Binder substitutions against a GXWXG protein

The target is the GXWXG protein from Candidatus Kentron sp. FW.

Target sequence: MSEKSVANFIEKCLSGDARQEDIDDFVEQWHEGDGGLPLNEYLGMTETEYSLWVTNPETLSIVIDNHRMVRSTIPRPPVSAIEGKGLRVAV

Starting minibinder sequence: SSKIKKVSKEKILEKLEEMLDFIENEMKGHPLAEEMKETIEKFIEIIENLDSDTIKVKPSKEPGGYIAIDIEDEKLKLLIGAILGSED

In silico complex, binder last:
């Protein structure tokens, strides 16, 4: 296996290997671990994303979707053109 | 434990503004955006009204490993602790 065989929570959600509901299990694993990383890094979140999640856990789906969009690098349609549909160019 | 740490109000306000920017840029049109904006604006008001320029935090088993001591709002206590924990 390559050096990059361990994926954080966000990466696992993007690959389909974890569900968003699994986040509490990752937090628990982090508490039981050696504490080598800050929790936000362990989860794969930016500090701002992590702060939003702490403030309102329902933002988790937004955080995951944001990472999904960044990784796709597919240009998004202008808001005025596709307002209200939530249409995405998925791959 | 009794390891009390301090974080400046200015740092917390800076982070709250970053959260507002995220809401405006990444959550535009999302059903949660208005609620989150109102929450962050409330937090800013609470922080601005504190008498001290610093906020005390202590170790906690909550996410982030810390929780604010002199803050009554439950979510804000957790958020301040998380902000400190992210920086360490």
């Amino acid at each position: 296996m390559s050096e990059k065989s361990v994926a954080n929570f966000i990466e696992k959600c993007l690959s389909g290997d974890a569900r968003q509901e699994d986040i509490d299990d990752f937090v628990e694993q982090w508490h039981e671990g050696d504490g080598g990383l800050p929790l936000n890094e362990y989860l794969g979140m930016t500090e701002t994303e992590y702060s939003l999640w702490v403030t309102n856990p329902e933002t988790l789906s937004i955080v995951i979707d944001n990472h999904r969009m960044v990784r796709s690098t597919i240009p998004r349609p202008p808001v005025s053109a596709i307002e209200g549909k939530g249409l995405r160019v998925a791959v | 434990s009794s390891k009390i740490k301090k974080v400046s109000k200015e740092k917390i306000l800076e982070k709250l503004e970053e959260m507002l920017d995220f809401i405006e840029n990444e959550m535009k049109g999302h059903p949660l955006a208005e609620e989150m904006k109102e929450t962050i604006e409330k937090f800013i008001e609470i922080i601005e009204n504190l008498d001290s320029d610093t906020i005390k935090v202590k170790p906690s088993k909550e996410p982030g490993g810390y929780i604010a001591i002199d803050i009554e709002d439950e979510k804000l206590k957790l958020l301040i602790g998380a902000i400190l924990g992210s920086e360490d």

Every structure and binding outcome here is a computed prediction, and none is measured.

The first mutant is Glu26Gln/Gly65Met. In the starting binder, Glu26 on helix 1 grazes target Ile62 and Asn66, while loop residue Gly65 makes no steady contact. In silico, the pair should raise affinity. Gln26 keeps the same light contacts, Met65 reaches target Trp30, and binder Gly64 loses a backbone hydrogen bond to target Tyr50. Removing a charge near this acidic target may help, as may the added nonpolar surface. This mutant becomes the template, the design on which further substitutions are made.

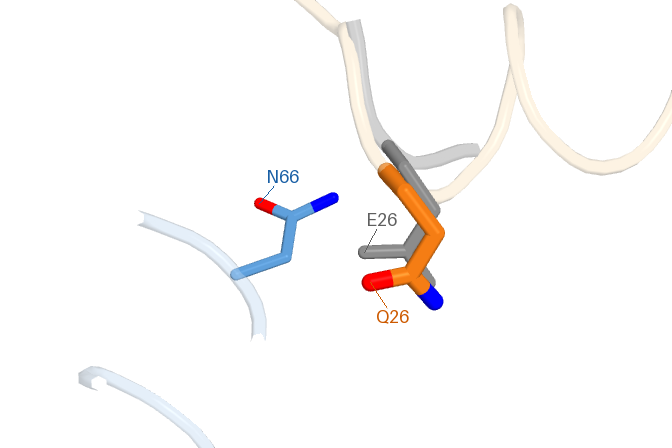
Glu26Gln near target Asn66, with the old side chain gray, the new one orange and target residues blue. Dashes in these pictures mark polar contacts in a single prediction; the text follows the consensus of the predictions, so the two can differ.

Glu87Tyr/Asp88Asn alters the binder's C-terminus, where the old residues brush target Glu47 and Pro38, respectively. With these changes, the template is predicted to be roughly matched as a binder. Tyr87 still only brushes Glu47 and Asn88 has no steady partner, suggesting that the tail contributes little. The template stays.

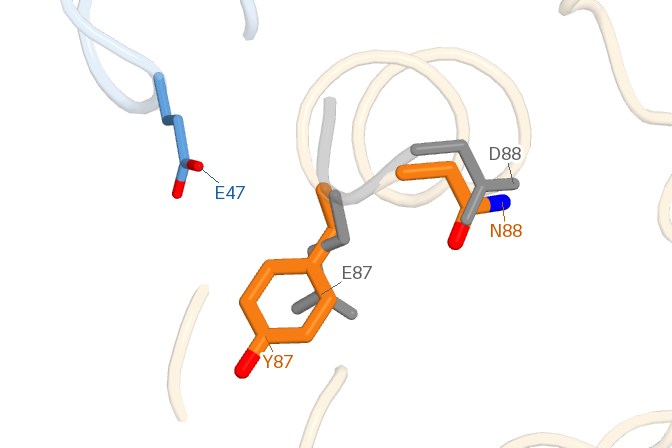
Asp88Asn and Glu87Tyr, shown with target Glu47.

In Ile40Val/Ser86Met, the old Ile40 on helix 2 just reaches target Thr55, and Ser86 on helix 3 lies against target Asn40 and Glu47. With both substitutions present, the binder's hold is expected to tighten. Val40 loses contact, but Met86 extends to target Tyr50, while binder Phe43 and Glu62 settle against target Thr55 and His31. The longer methionine plausibly fills space that serine leaves empty. Both changes enter the template.

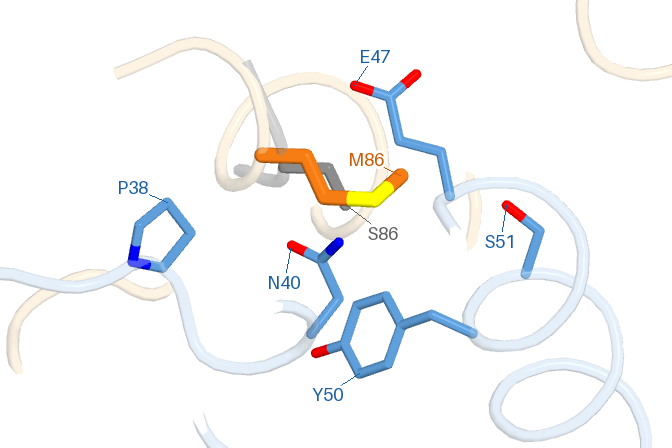
Ser86Met among target Pro38, Asn40, Glu47, Tyr50 and Ser51.

Next comes Lys15Tyr/Glu18Thr/Gln26Leu/Leu32His. On helix 1, Lys15 forms a salt bridge with target Glu47, Glu18 skims target Thr48, and Gln26 remains peripheral. Leu32 on helix 2 rests on target Glu58 and Thr59. Predicted binding falls far behind the template's. Tyr15 and His32 hydrogen-bond to Glu47 and Glu58, and Thr18 meets Thr48, but the salt bridge, the Thr59 contact and binder Phe43's packing disappear. The new hydrogen bonds probably cannot repay those losses.

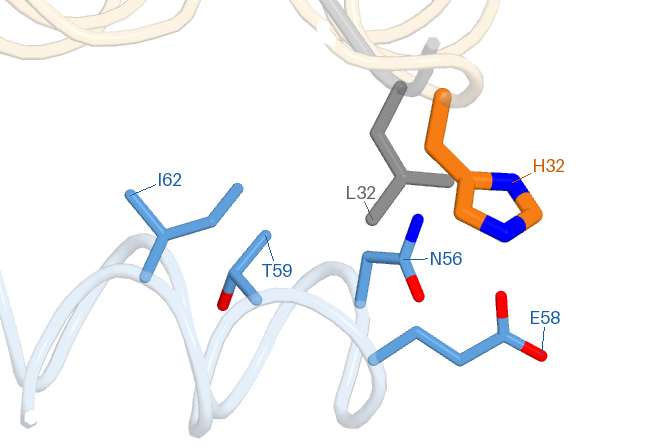
Leu32His beside target Asn56, Glu58, Thr59 and Ile62.

Phe22Ile/Ile23His changes neighbors on helix 1. Phe22 covers target Thr48, Glu49 and Leu52, and Ile23 also leans on Leu52. In silico, this mutant should lower affinity sharply. No reliable bound arrangement emerges, but removing a broad ring and placing a polar group beside Leu52 could well disrupt a hydrophobic patch.

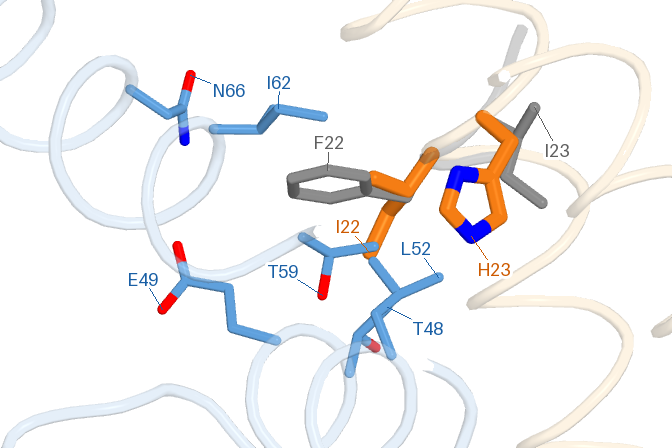
Phe22Ile/Ile23His laid onto the template's pose, near target Thr48, Glu49 and Leu52.

Gln26Leu/Glu62Asp replaces the glutamine that grazes target Ile62 and Asn66 and the loop glutamate that meets target His31. If these go ahead, the mutant is expected to be about the template's equal. Both new residues keep the old contacts, so neither site seems demanding, and Gln26Leu looks an unlikely cause of the earlier four-substitution loss. Neither is kept.

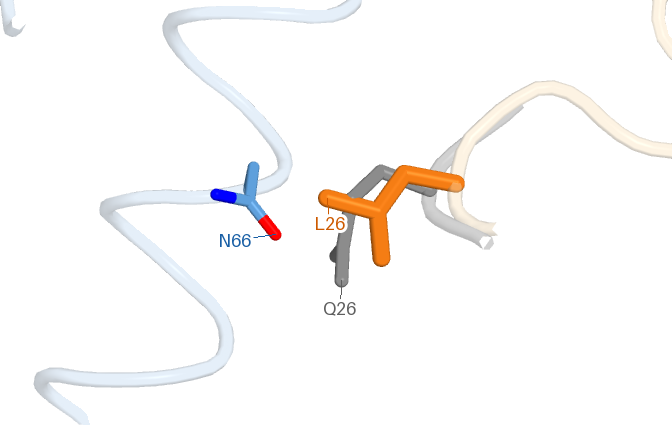
Gln26Leu next to target Asn66.

Glu18Ser/Gln26Trp revisits helix 1 residues that lightly touch target Thr48 and the target Ile62–Asn66 pair, respectively. The binder's modelled hold stays about the same. Ser18 still skims Thr48 and Trp26 lies against Asn66, but extra bulk on this polar rim apparently earns little. The template is unchanged.

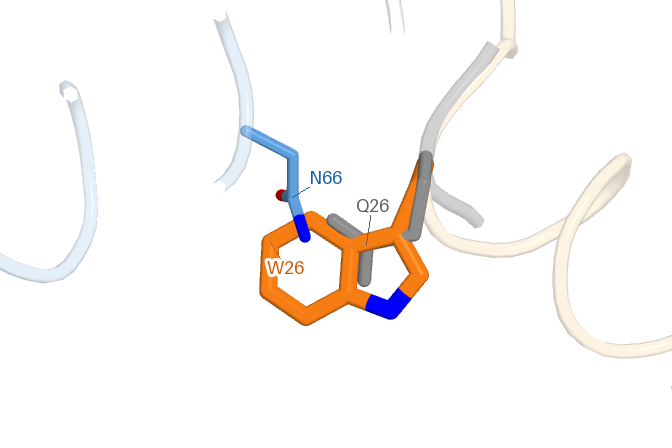
Gln26Trp next to target Asn66.

Met19Gln/His30Trp/Phe43Val/Gly64Glu spans several sites. Met19 on helix 1 sits on target Ser51 and Leu52, loop residue His30 on target Ile62, and Phe43 on target Thr55, while Gly64 brushes target Trp30. Computed binding trails the template's by a wide margin, with no convincing placement on the target. Making position 19 polar and shrinking position 43 are plausible causes, though neither is tested alone.

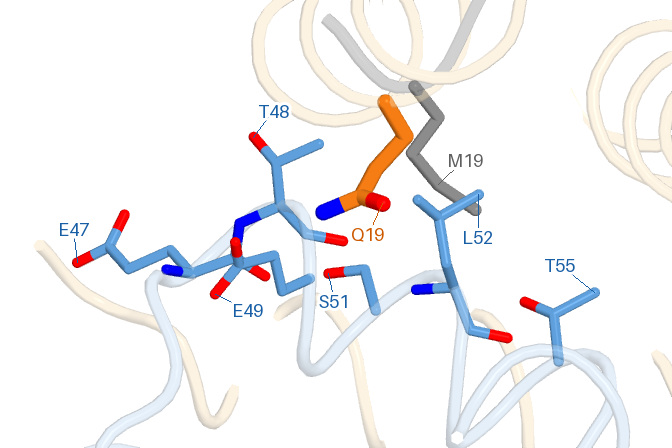
Met19Gln laid onto the template's pose, near target Ser51, Leu52 and Thr55.

Phe22Gln/Gln26Tyr/Met65Ala/Lys75Leu replaces the ring over target Leu52, the rim glutamine, the methionine now resting on target Trp30, and a helix 3 lysine grazing target Thr55. In silico, affinity should drop steeply. The bound arrangement is again uncertain. Since position 26 tolerates a large aromatic, losing Phe22 is a likelier explanation, though positions 65 and 75 may contribute.

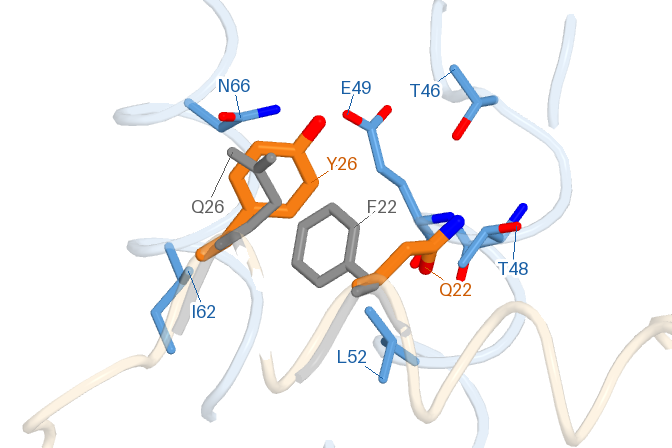
Phe22Gln and Gln26Tyr laid onto the template's pose, near target Thr48, Leu52, Ile62 and Asn66.

Glu18Asp/Phe22Asp/Leu32Val/Glu35Arg changes Phe22 and Leu32, which cover the target's Leu52 and Thr59 patches, plus glutamates skimming target Thr48 and Asn56. The template is predicted to remain by far the better binder. Asp22 hydrogen-bonds to Thr48 but abandons Glu49 and Leu52, Val32 shifts to target Ile62, and Asp18 and Arg35 find no steady partners. Binder Met36 and Phe43 also leave target Thr55. Smaller side chains at 22 and 32 seem unable to preserve the fit.

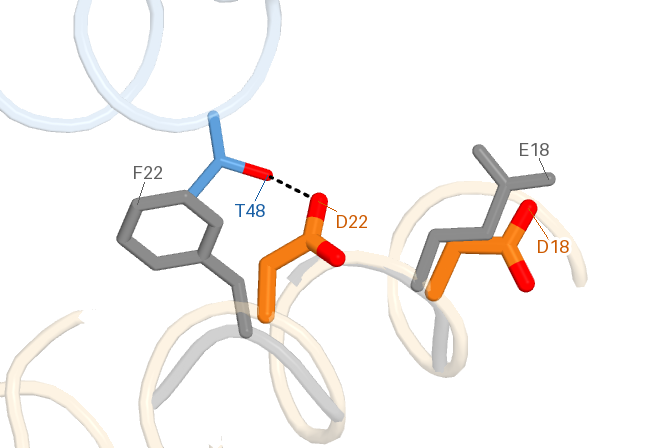
Phe22Asp and Glu18Asp near target Thr48, with the old binder laid onto the new pose.

Leu32Lys/Glu35Asn is confined to helix 2, where Leu32 contacts target Glu58 and Thr59 and Glu35 brushes target Asn56. With this pair present, the hold is expected to loosen. Lys32 forms a salt bridge with Glu58 but leaves Thr59, Asn35 loses contact, and binder Met36 slips off target Thr55. An exposed charge pair often gains little because water already satisfies both partners, so leucine's packing may be worth more.

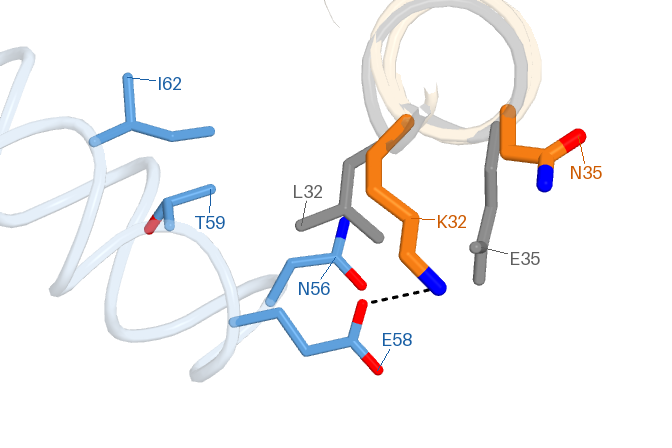
Leu32Lys and Glu35Asn beside target Asn56, Glu58, Thr59 and Ile62.

Met36Phe/Glu62Met replaces a helix 2 methionine lying across target Thr55, Asn56 and Thr59, and the glutamate at target His31. Modelled binding trails that of the template. Phe36 adds target Leu52 to its contacts and Met62 keeps His31, but binder Leu32 loses Thr59. A rigid ring may displace its neighbor where flexible methionine fits.

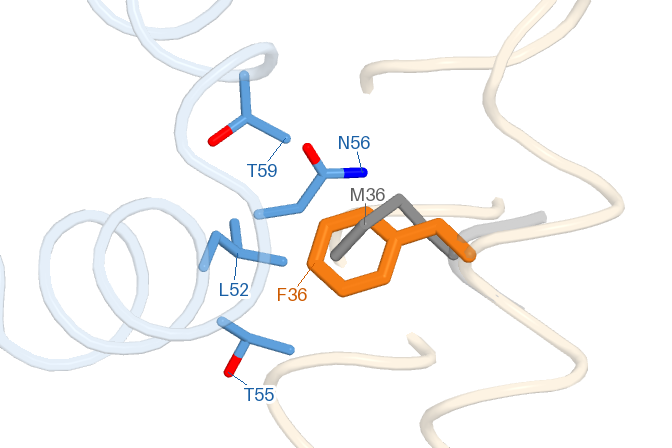
Met36Phe among target Leu52, Thr55, Asn56 and Thr59.

In His30Asn/Leu32His, the old residues rest on target Ile62 and on target Glu58 and Thr59, respectively. In silico, the pair should lower affinity. Both new side chains contact Ile62, and position 32 gives up its former partners. Polar groups probably cover this patch less well than leucine does.

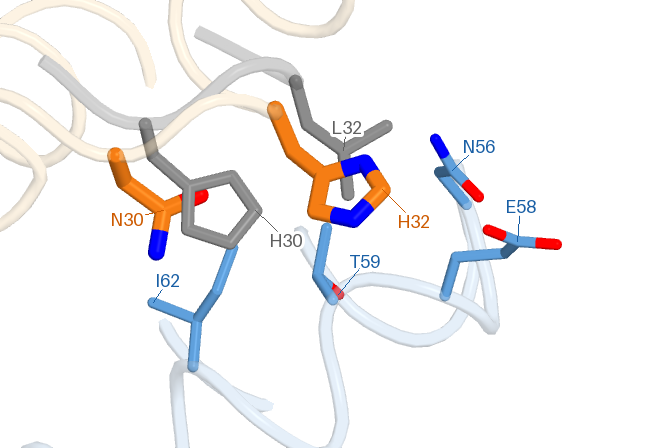
Leu32His and His30Asn beside target Glu58, Thr59 and Ile62.

Lys15Glu/Glu18Asp/Phe22Tyr/Phe43Val alters the lysine paired with target Glu47, the glutamate near target Thr48, and the rings on target Leu52 and Thr55. The template is expected to stay the better binder. Tyr22 retains the ring's contacts and hydrogen-bonds to target Asn66, but Glu15, despite a hydrogen bond to Thr48, puts negative charge beside Glu47. Val43 loses Thr55, and binder Leu32 loses target Thr59. Repulsion and lost packing may mask a useful tyrosine.

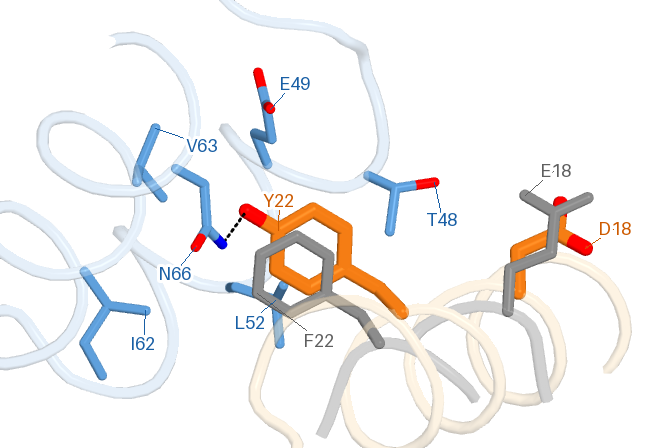
Phe22Tyr and Glu18Asp near target Thr48, Glu49, Leu52 and Asn66.

Glu35Ser/Met65Gln replaces residues that skim target Asn56 and rest on target Trp30, respectively. With both present, the predicted hold is essentially unchanged. Ser35 makes no steady contact and Gln65 only brushes target Trp30 and His31, so close packing by Met65 appears dispensable. The template stands.

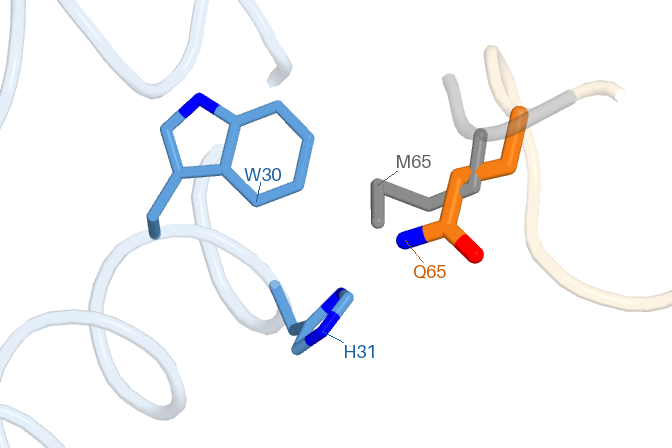
Met65Gln beside target Trp30 and His31.

Met19His/Phe43Ala/Pro63Tyr/Met86Asn replaces side chains packed against target Leu52 (Met19), Thr55 (Phe43) and Tyr50 (Met86), along with a loop proline grazing target Trp30 and His31. Computed binding falls far short of the template's, and no dependable pose is found. Stripping nonpolar surface from all three helices probably removes too much support.

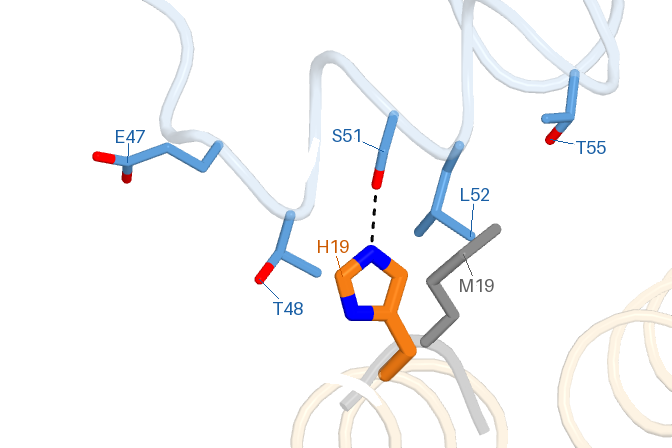
Met19His near target Glu47, Thr48, Ser51, Leu52 and Thr55.

Glu18Asn/Met27Glu changes the glutamate skimming target Thr48 and a loop methionine on target Ile62. In silico, affinity should hardly change. Asn18 still skims Thr48, and Glu27 lets go, but binder Phe22 and Gln26 move onto Ile62, with Gln26 also hydrogen-bonding to target Asn66. These neighbors may compensate. Neither substitution is adopted.

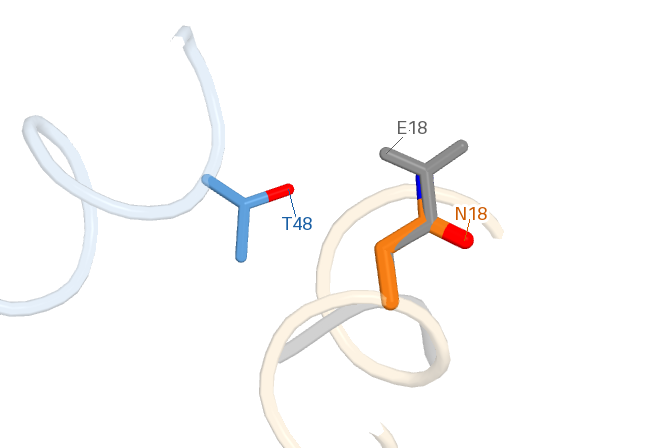
Glu18Asn next to target Thr48.

In Phe22Tyr/Ile23Val/His30Tyr/Val40Ile, the old Phe22 and Ile23 share target Leu52, His30 meets target Ile62, and Val40 has no steady contact. If these go ahead, the template is predicted to be outperformed. Tyr22 keeps its packing and hydrogen-bonds to target Asn66, which also gains a backbone hydrogen bond involving binder Gln26. Tyr30 lies on Ile62, while Val23 and the restored Ile40 graze Leu52. Adding a polar link without sacrificing the ring is a likely benefit, now with Lys15 and Phe43 intact, although credit cannot be divided. All four enter the template.

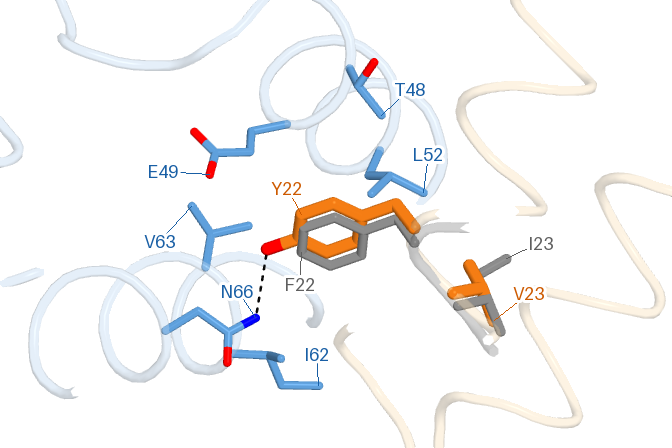
Phe22Tyr and Ile23Val near target Thr48, Glu49, Leu52, Ile62 and Asn66.

Leu32Phe/Glu87Gly replaces the leucine now touching target Glu58, Thr59 and Ile62, and the helix 3 glutamate brushing target Glu47. With this pair present, the hold is expected to loosen greatly. Phe32 keeps the same partners and Gly87 has none, so the contacts do not explain the size of the drop. Crowding by the ring or fraying of the helix at glycine is possible.

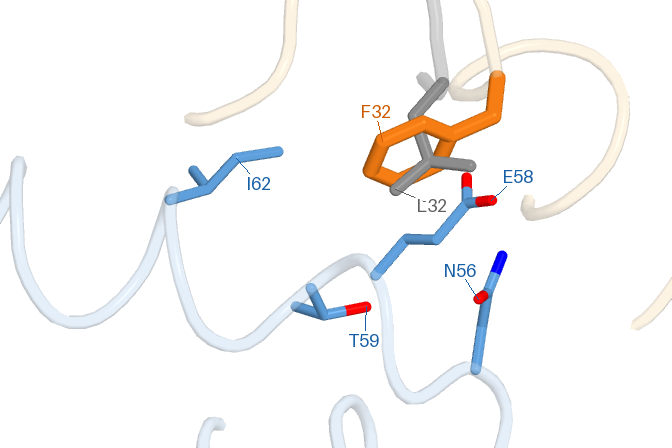
Leu32Phe beside target Asn56, Glu58, Thr59 and Ile62.

The best design overall carries Phe22Tyr/Ile23Val/Glu26Gln/His30Tyr/Gly65Met/Ser86Met. It has a confidently modelled interface and is predicted to bind far better than the starting design.

Final sequence: SSKIKKVSKEKILEKLEEMLDYVENQMKGYPLAEEMKETIEKFIEIIENLDSDTIKVKPSKEPGMYIAIDIEDEKLKLLIGAILGMED

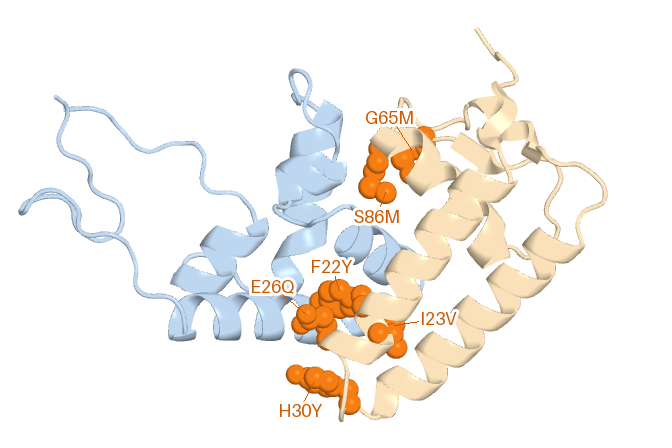
The final complex, with the target pale blue, the binder pale orange and side chains that differ from the start as orange spheres.

The predictions favor nonpolar coverage of the target's Leu52, Thr55, Thr59 and Ile62, edged by polar links. On the binder, that means methionine at 19, an aromatic ring at 22 (tyrosine also reaches target Asn66), and a small to medium aliphatic residue at 23. It also means tyrosine at 30, leucine at 32, flexible methionine at 36 and phenylalanine at 43. Lys15 complements target Glu47, while Leu79, Ala82 and Met86 on helix 3 cover target Ser51, Val54 and Tyr50. Binder positions 18, 26, 35 and 65 appear more tolerant.

Because the substitutions come in groups, these preferences are inferences. The predictions argue against placing an acid beside target Glu47, shrinking the rings at binder positions 22 and 43, adding bulk at 32 or 36, and trading established hydrophobic packing for a new hydrogen bond or salt bridge.